The target was an SIS domain-containing protein from Candidatus Gottesmanbacteria, possibly a single domain of it, with the sequence: MVNLDNSDQIKSLDASHCYESVVFLPDQCESGWNDTQKMVLPDNLKNASSIIFAGMGGSAYGGRIIKSLYPAEIRVPLDLVNDYHLPNYAGENTLVFAASYSGGTEEAISCTSEALSKNTKLMGLSSGGALADLLNKNNKLSYTFDPKFNPSEQPRLGQGYMQMGQIGMLSKLGYIPTTESEASEAISFIRLKSKELEMESPFTSNPAKILADKLKEKVVILIGAEFLEGAVHAIRNPFHETGKHMTHYYILPELNHHLLEGLLYPKTNTTSIEFVMVHSDLYSDRIKKRYDLTKEVIGKNSISVSEINLKGVTKLSQVFELIQLGSFVTFYLAMVHDVDPAKIPWVDYFKKKLSE

The starting design was an 83-residue helical minibinder: MTEEEELKKQLRVLLERLKKGPGYGDSEFRYESERVIAHMVHVLKKKKKGNYKNLFHLQRDAVYDGDEEARKKLIEEIEEFLK

Here is the predicted structure of the unmutated complex.
């Protein structure tokens, strides 16, 4: 058994305090919601005919989360731009929402500059930096959070600020129906859930430690659906950057139109892959049936399945429940791999070579 | 009230609790001390002062593990900040 109950081993690997940032997700969410609900938002940001979220990596999850969480409630097209340029349709009736945790993301800054030149509706979210400066200089709305509850300083571990901040701003503007009651309930729920996931919770009763140990020698394939698509995306990236672990995801029902026939080969699928299926009682009946049949077909191909059974009473609380669980699992997976969860030397190498 | 004055108020409350002894089984003390230490680390990081990188480990040793030496060191760090 890997000793994920040895706090001294964890402390020696985690010099940057990634663990504390994971624990503080509820505090980040509370800050993001409370700060944005106190903002005075210009009327000219309301009633856009389209919305564009512009951002990269951990800063881009909010748009994807919102799109999957509120598909029936959002009354305008919502587009995600993970690149340097806005689509040609962006104009004066488009709301561009630029997000960059550090404020230095070149793609987000490029999209912000284009939004200014096209005279779009424009707002942003960051912890400061060039994005905040650009928005402030041009008298555009900027939520600039103070990242007290992310001591690691890793953008991927500041999801409460980023995701709840984006939800809060769009809710305040009337684009999505998130209420104070729903946000408060989700935050309270994940505060309570944190106790069972924290390192003082022993391996035998800690679902994050148990799952991390089970995944350690397998390529991970996540499966989710409906309102959880954005959250599945949001935890896949920390599997890579925190857990240092090869992970991919598929979404029901689309995966049923190709993946099932791909289970047969290579033969090593039976020993090298773990499917992690995210279950929710809040899925539609049709998706529940597809979930069960998908699990059955994977089992008939002798491939291992782990399940995550979310307990939040609302879709919003289940989104953040999944983000929380994924953050703990990926932290413990880094411990199992005996690596510093903060360091990203291949990303650093890549960025250095790119800037040359 | 400034962020630092708010923090000092929180630290005075935490300091009194730390001086009473270890917090065996006191989940509220564990929860609140961790957040107050997060605030202290944040302020010290902005100032580029002190050995703020140790504070989370000291808090865990002092409050979760009941380590008496860690508790004394944490008290000293808080008292120095409050000077």
């Amino acid at each position: 058994m890997v000793n994920l109950d040895n706090s001294d081993q964890i402390k020696s690997l985690d010099a940057s305090h990634c663990y504390e940032s994971v624990v503080f997700l509820p505090d980040q969410c509370e800050s993001g919601w409370n700060d944005t609900q106190k903002m005075v938002l210009p009327d000219n940001l309301k009633n856009a005919s389209s919305i564009i979220f512009a951002g990269m990596g951990g800063s881009a999850y909010g748009g994807r989360i919102i799109k999957s969480l509120y598909p029936a409630e959002i009354r305008v097209p919502l587009d995600l731009v993970n690149d340097y340029h806005l689509p040609n349709y962006a104009g004066e009736n488009t709301l561009v929402f630029a997000a960059s945790y550090s404020g230095g993301t070149e793609e987000a800054i490029s999209c912000t500059s284009e939004a200014l030149s096209k005279n779009t509706k424009l707002m942003g979210l960051s912890s400061g930096g060039a994005l905040a400066d650009l928005l402030n200089k041009n008298n555009k709305l900027s939520y600039t959070f103070d990242p007290k509850f992310n001591p690691s300083e890793q953008p991927r571990l500041g999801q409460g600020y980023m995701q709840m901040g984006q939800i809060g701003m769009l809710s305040k503007l009337g684009y999505i129906p998130t209420t104070e009651s729903e946000a408060s309930e989700a935050i309270s729920f994940i505060r309570l859930k944190s106790k069972e996931l924290e390192m003082e919770s022993p391996f035998t009763s800690n679902p994050a430690k148990i799952l991390a140990d089970k995944l350690k020698e397998k390529v991970v394939i996540l499966i989710g659906a409906e309102f959880l698509e954005g959250a599945v995306h949001a935890i896949r990236n920390p599997f890579h950057e925190t857990g240092k672990h090869m992970t991919h995801y598929y979404i029901l029902p689309e995966l049923n139109h190709h993946l099932l026939e791909g289970l047969l080969y290579p033969k090593t699928n039976t020993t090298s892959i773990e499917f992690v299926m995210v279950h929710s009682d809040l899925y539609s009946d049709r998706i529940k049936k597809r979930y069960d049949l998908t699990k059955e077909v994977i089992g008939k191909n002798s491939i291992s399945v782990s399940e995550i059974n979310l307990k939040g009473v609302t879709k919003l609380s289940q989104v953040f429940e999944l983000i929380q669980l994924g953050s703990f699992v990926t932290f413990y997976l880094a411990m199992v791999h005996d690596v510093d969860p903060a360091k990203i030397p291949w990303v650093d190498y890549f960025k250095k070579k790119l800037s040359e | 009230m400034t962020e630092e004055e708010e923090l000092k108020k929180q630290l005075r409350v935490l300091l009194e609790r730390l001086k009473k002894g270890p917090g065996y089984g006191d989940s509220e003390f564990r929860y609140e001390s961790e957040r107050v230490i997060a605030h202290m680390v944040h302020v010290l990081k902005k100032k580029k002062k002190g050995n703020y990188k140790n504070l989370f480990h000291l808090q865990r040793d002092a409050v979760y593990d009941g380590d008496e030496e860690a508790r004394k060191k944490l008290i000293e760090e808080i008292e120095e900040f409050l000077k």

The site combined a hydrophobic patch, formed by target F24, F149 and P151, with charged residues including K11, D27, D146, E153 and E200. The binder faced it mainly with helices 2 and 3. All structures and outcomes described here were predicted computationally, and no binding was measured. Each candidate was made from, and compared with, the best design so far, termed the baseline.

## Candidate 1: S27Y, Y31R, R60W

On binder helix 2, S27 had no stable contact and Y31 hydrogen-bonded to target R191. On helix 3, R60 lay against target M199 and paired with E200. With S27Y, Y31R and R60W, the candidate was predicted to bind better and became the baseline.

Y27 rested on target K195 and hydrogen-bonded to E198, R31 met target V23 and formed a salt bridge with E198, and W60 covered target S7, K11 and E200. Binder R30 took over the salt bridge to E200. Broader aromatic packing and complementary charge probably helped, although no single edit could be credited.

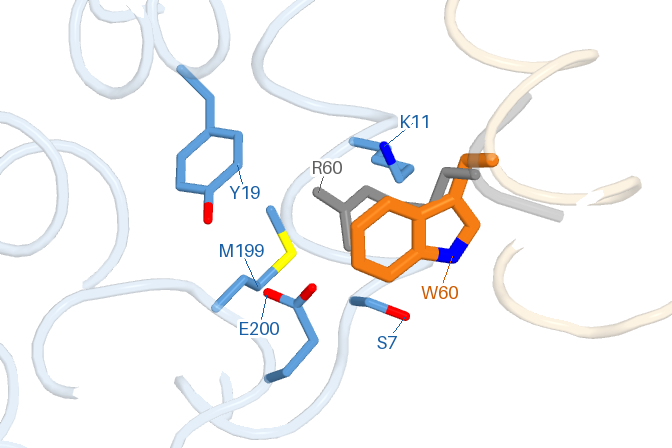
R60W, with the old side chain gray, the new one orange and target S7, K11, Y19, M199 and E200 blue. The close-ups each come from a single predicted structure, whose polar contacts are dashed; the description keeps to bonds found in a majority of the models.

## Candidate 2: E3M, K46W

E3M removed a helix 1 carboxylate close to the like-charged target D146, and K46W replaced the helix 2 lysine paired with that aspartate. The calculation disfavored the combination. M3 only grazed D146 and W46 found no lasting partner, suggesting that the lost salt bridge outweighed any relief of repulsion.

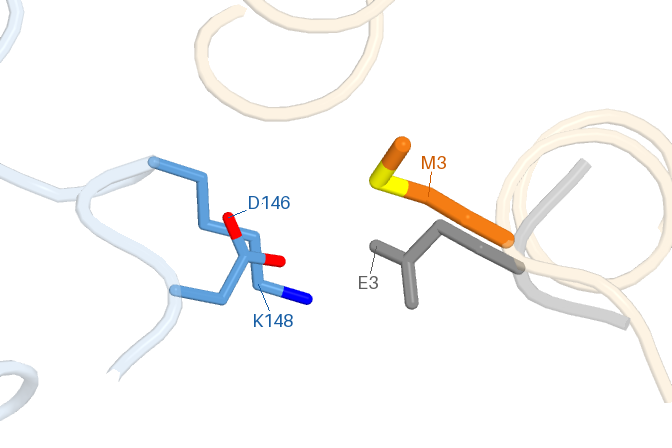
E3M beside target D146 and K148.

## Candidate 3: F56M, W60F

F56M and W60F altered two helix 3 aromatics, the first lying against target H17, E20, F24 and P151, the second against S7, K11 and E200. Together they were predicted to be deleterious.

M56 retained only target H17 and E20, and F60 exchanged E200 for M199. Binder A38 and K45 also lost contacts with target F149 and P151, respectively. Looser packing along this target loop may have been responsible.

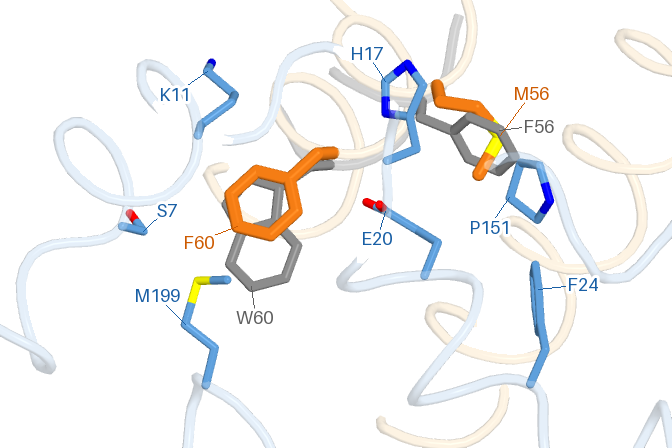
F56M and W60F among target S7, K11, H17, E20, F24, P151 and M199.

## Candidate 4: L7A, Y27S, W60F

L7A changed a helix 1 residue with no stable target contact, while Y27S removed the ring on target K195 and E198, and W60F shrank the one on S7, K11 and E200. This candidate was predicted to bind much worse.

S27 scarcely reached target E200 and F60 touched only M199, although binder E28 and R31 picked up target K195. Reduced aromatic coverage was a likely cause, but an effect of L7A on the binder's fold could not be excluded.

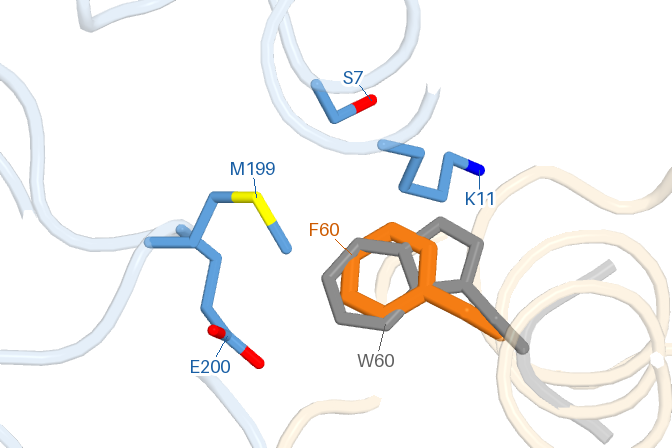
W60F with target S7, K11, M199 and E200.

## Candidate 5: A38R, K46A, Y64M

Binder A38 sat against target F24 and F149, K46 paired with target D146, and Y64 on helix 3 leaned on target E200. The edits A38R, K46A and Y64M were strongly disfavored by the calculation. The binder could not be placed reliably, so no new contacts could be assigned. Plausibly, a long, charged arginine did not fit where a methyl group had met two aromatic rings.

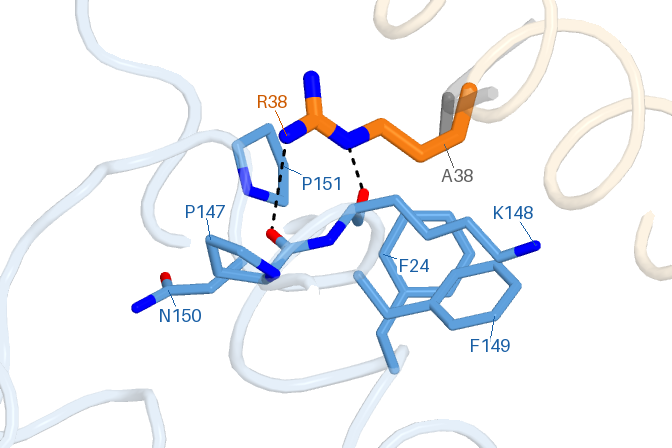
A38R near target F24 and the loop from P147 to P151.

## Candidate 6: R35F, K45I

R35F and K45I made two helix 2 positions hydrophobic. R35 had paired with target D27 and lain along F149, near R191, while K45 had engaged target E153 and the backbone of P151. Predicted binding was much worse. F35 kept only the F149 contact and I45 hardly reached E153, so the penalty probably arose from removing salt bridges to both target carboxylates.

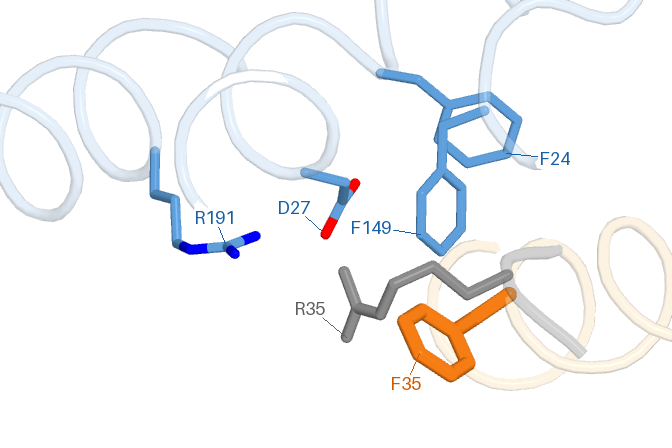
R35F with target F24, D27, F149 and R191.

## Candidate 7: Y27S, K45H

Y27S took away the tyrosine on target K195 and E198, and K45H replaced the lysine reaching target E153 and P151. The pair was predicted to be highly deleterious, and no reliable binding mode emerged. Serine is small and histidine mostly uncharged, so helix 2 may have lost its hold at both ends.

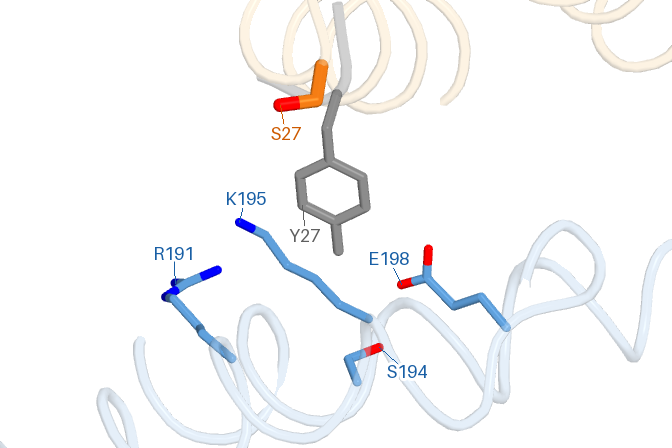
Y27S beside target R191, S194, K195 and E198.

## Candidate 8: E34L, F56L

Binder E34, on helix 2, lay against target F24 and near the like-charged E20, while F56 contacted target H17, E20, F24 and P151. The calculation favored E34L with F56L, and both were carried into the new baseline.

L34 stayed on target F24, and L56 gave up F24 but kept its other partners. Binder E3 and R31 gained salt bridges to target K148 and D27, respectively, although R31 also neared target R191 and A38 left F149. Leucine at 34 probably suited the aromatic surface while relieving repulsion, but neither edit was tested alone.

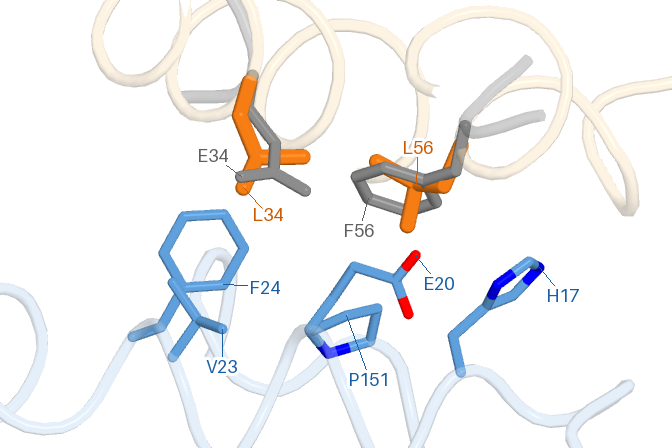
E34L and F56L among target H17, E20, V23, F24 and P151.

## Candidate 9: Y27N, R35S

Y27N shortened the side chain on target K195 and E198, and R35S the one on target D27 and F149. Relative to the new baseline, the candidate was predicted to bind far worse. Both new residues made only glancing contacts, and the losses spread to binder E3, R31 and D65. These small polar side chains apparently lacked the necessary reach.

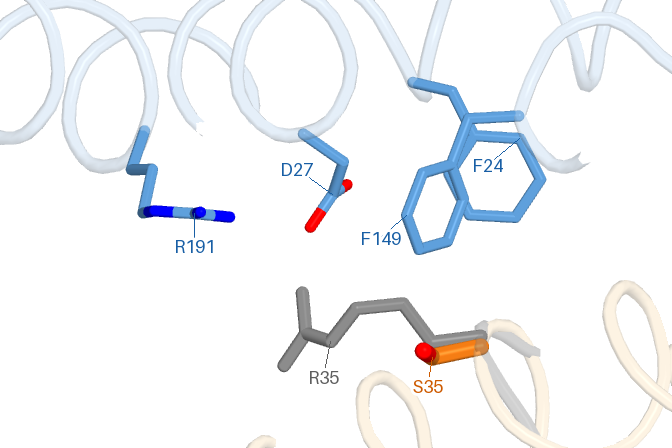
R35S with target F24, D27, F149 and R191.

## Candidate 10: E3R, L56T

E3R reversed a charge that lay near target D146 and paired with K148, while L56T replaced the leucine on target H17, E20 and P151. The edits were predicted to be deleterious.

R3 merely brushed the target, and T56 lost P151. The salt bridge from binder R31 to target D27 and the hydrogen bond from the binder K53 backbone to target H17 also disappeared. As with methionine at 56, failure to reach P151 may have contributed.

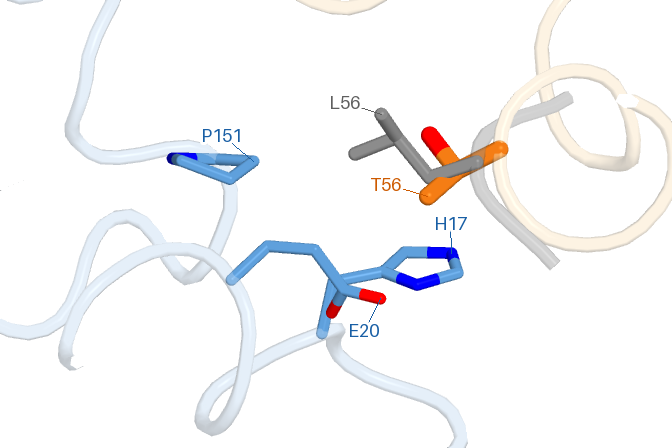
L56T beside target H17, E20 and P151.

## Candidate 11: H42Q, Y64H, D65Y

Binder H42, on helix 2, hydrogen-bonded to target D146 and nestled against P147 and K148. On helix 3, Y64 touched target E200, and D65 engaged target S7 and K11, near D8. With H42Q, Y64H and D65Y, the design was predicted to bind worse.

Q42 kept the hydrogen bond but packed only against K148, H64 hydrogen-bonded to E200, and Y65 rested on S7. Thinner packing on the target loop and the lost K11 salt bridge were both plausible causes.

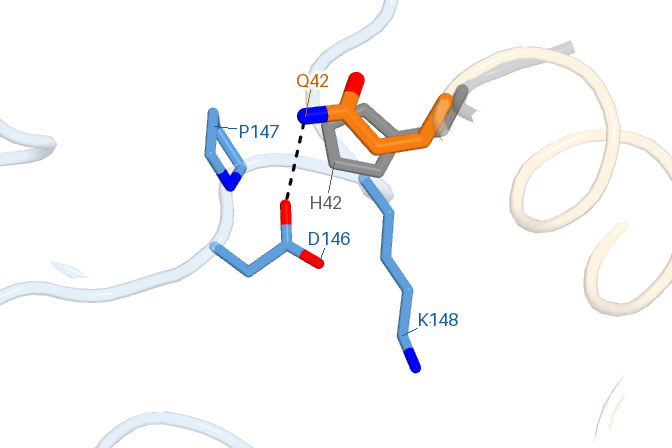
H42Q against target D146, P147 and K148.

## Candidate 12: Y27F, R35K, D61P

Y27F removed the hydroxyl from the ring on target K195 and E198, R35K changed a partner of target D27 and F149, and D61P replaced an aspartate paired with target K11, near D8. The calculation strongly disfavored this candidate.

F27 still packed but lost its hydrogen bond, and K35 preserved the arginine's contacts. P61 had no stable partner, and binder K53, L56 and H57 all lost contacts. This pattern suggested that proline distorted helix 3, although the other edits may have added to the cost.

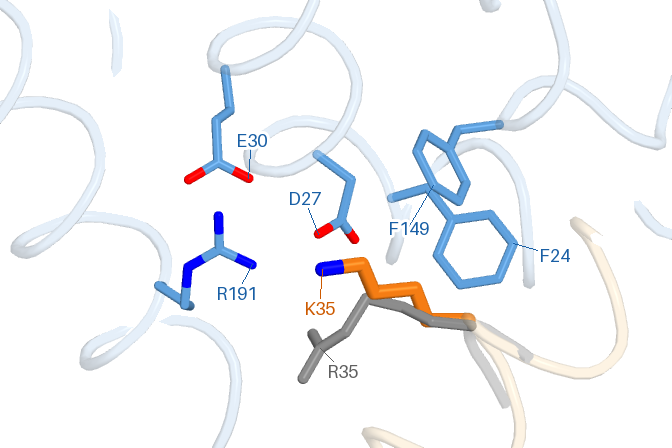
R35K with target F24, D27, E30, F149 and R191.

## Candidate 13: R31N, A38K

Binder R31 bridged target D27 and E198 and hydrogen-bonded to the V23 backbone, while A38 abutted target F24. R31N with A38K was predicted to be severely deleterious. The modelled complex was too uncertain for contacts to be read. Loss of the arginine's network, crowding by another long cation at 38, or both could have accounted for the result.

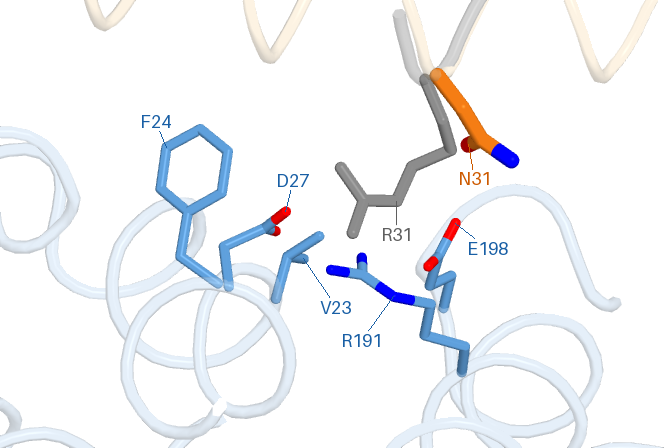
R31N, with the variant superimposed on the baseline pose, near target V23, F24, D27, R191 and E198.

## Candidate 14: R35E, L56Y, D61K

R35E and D61K reversed the charges paired with target D27 and K11, respectively, and L56Y enlarged the residue on target H17, E20 and P151. The combination was predicted to bind worse.

E35 faced the like-charged D27, Y56 kept the leucine's partners, and K61 paired with target D8. Binder R31 lost its salt bridge to target E198. Repulsion at D27 probably hurt, perhaps cushioned by the D8 pairing and new packing from binder R31, A38 and W60.

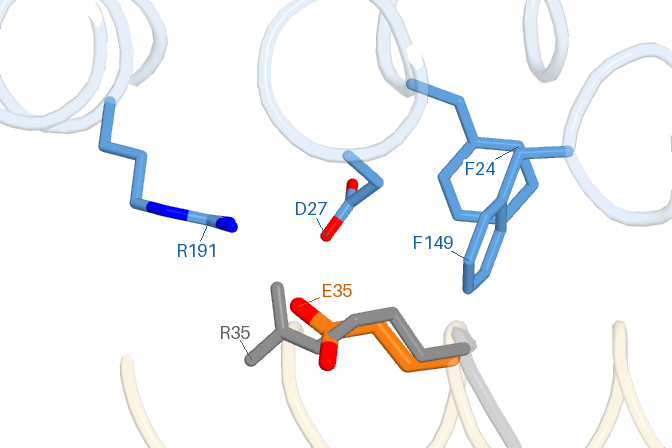
R35E with target F24, D27, F149 and R191.

## Candidate 15: R30K, H57D

R30K exchanged the helix 2 cation paired with target E200, and H57D replaced a helix 3 histidine contacting target K11, H17 and the D14 backbone. The pair was predicted to be roughly neutral and was not carried forward.

K30 kept the salt bridge and packed against E200, while D57 formed a salt bridge with K11. These interactions may have offset the loss of the histidine's hydrogen bonds and of contacts from binder K53, L56 and W60.

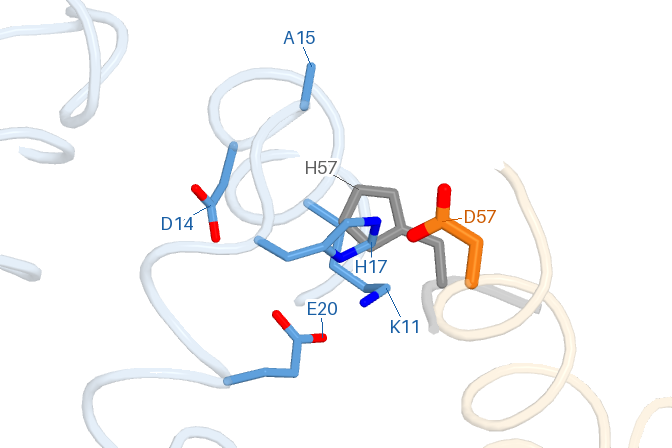
H57D among target K11, D14, A15, H17 and E20.

## The resulting design and the preferences of the site

Candidate 8 was the best design overall and was predicted to bind far better than the start, with a confidently modelled interface. It carried S27Y, Y31R, E34L, F56L and R60W: MTEEEELKKQLRVLLERLKKGPGYGDYEFRRESLRVIAHMVHVLKKKKKGNYKNLLHLQWDAVYDGDEEARKKLIEEIEEFLK

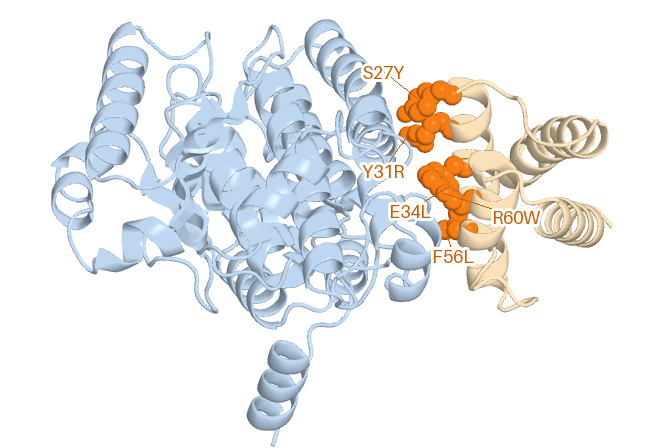
The final complex, with the target pale blue, the binder pale orange and side chains that differ from the start as orange spheres.

Because edits were always combined, preferences at single positions remained inferences. On binder helix 2, the predictions favored a compact hydrophobic center, with L34 and a small A38 against target F24. Around it they favored long cations: arginine or lysine at 30 for target E200, R31 and R35 for the region of target D27 and E198, and K45 and K46 for target E153 and D146. Rings added both packing and hydrogen bonds, with Y27 on target K195 and E198, and H42 on the target loop from D146 to K148.

On helix 3, the predictions favored a leucine at 56 reaching target P151, a tryptophan at 60 spanning target K11 to E200, and carboxylates near target K11. Binder position 57 appeared more tolerant. The calculation disfavored candidates with small polar residues at binder 27, 31 or 35, long cations at 38, an acid facing target D27, uncharged replacements at 45 or 46, or a proline within helix 3.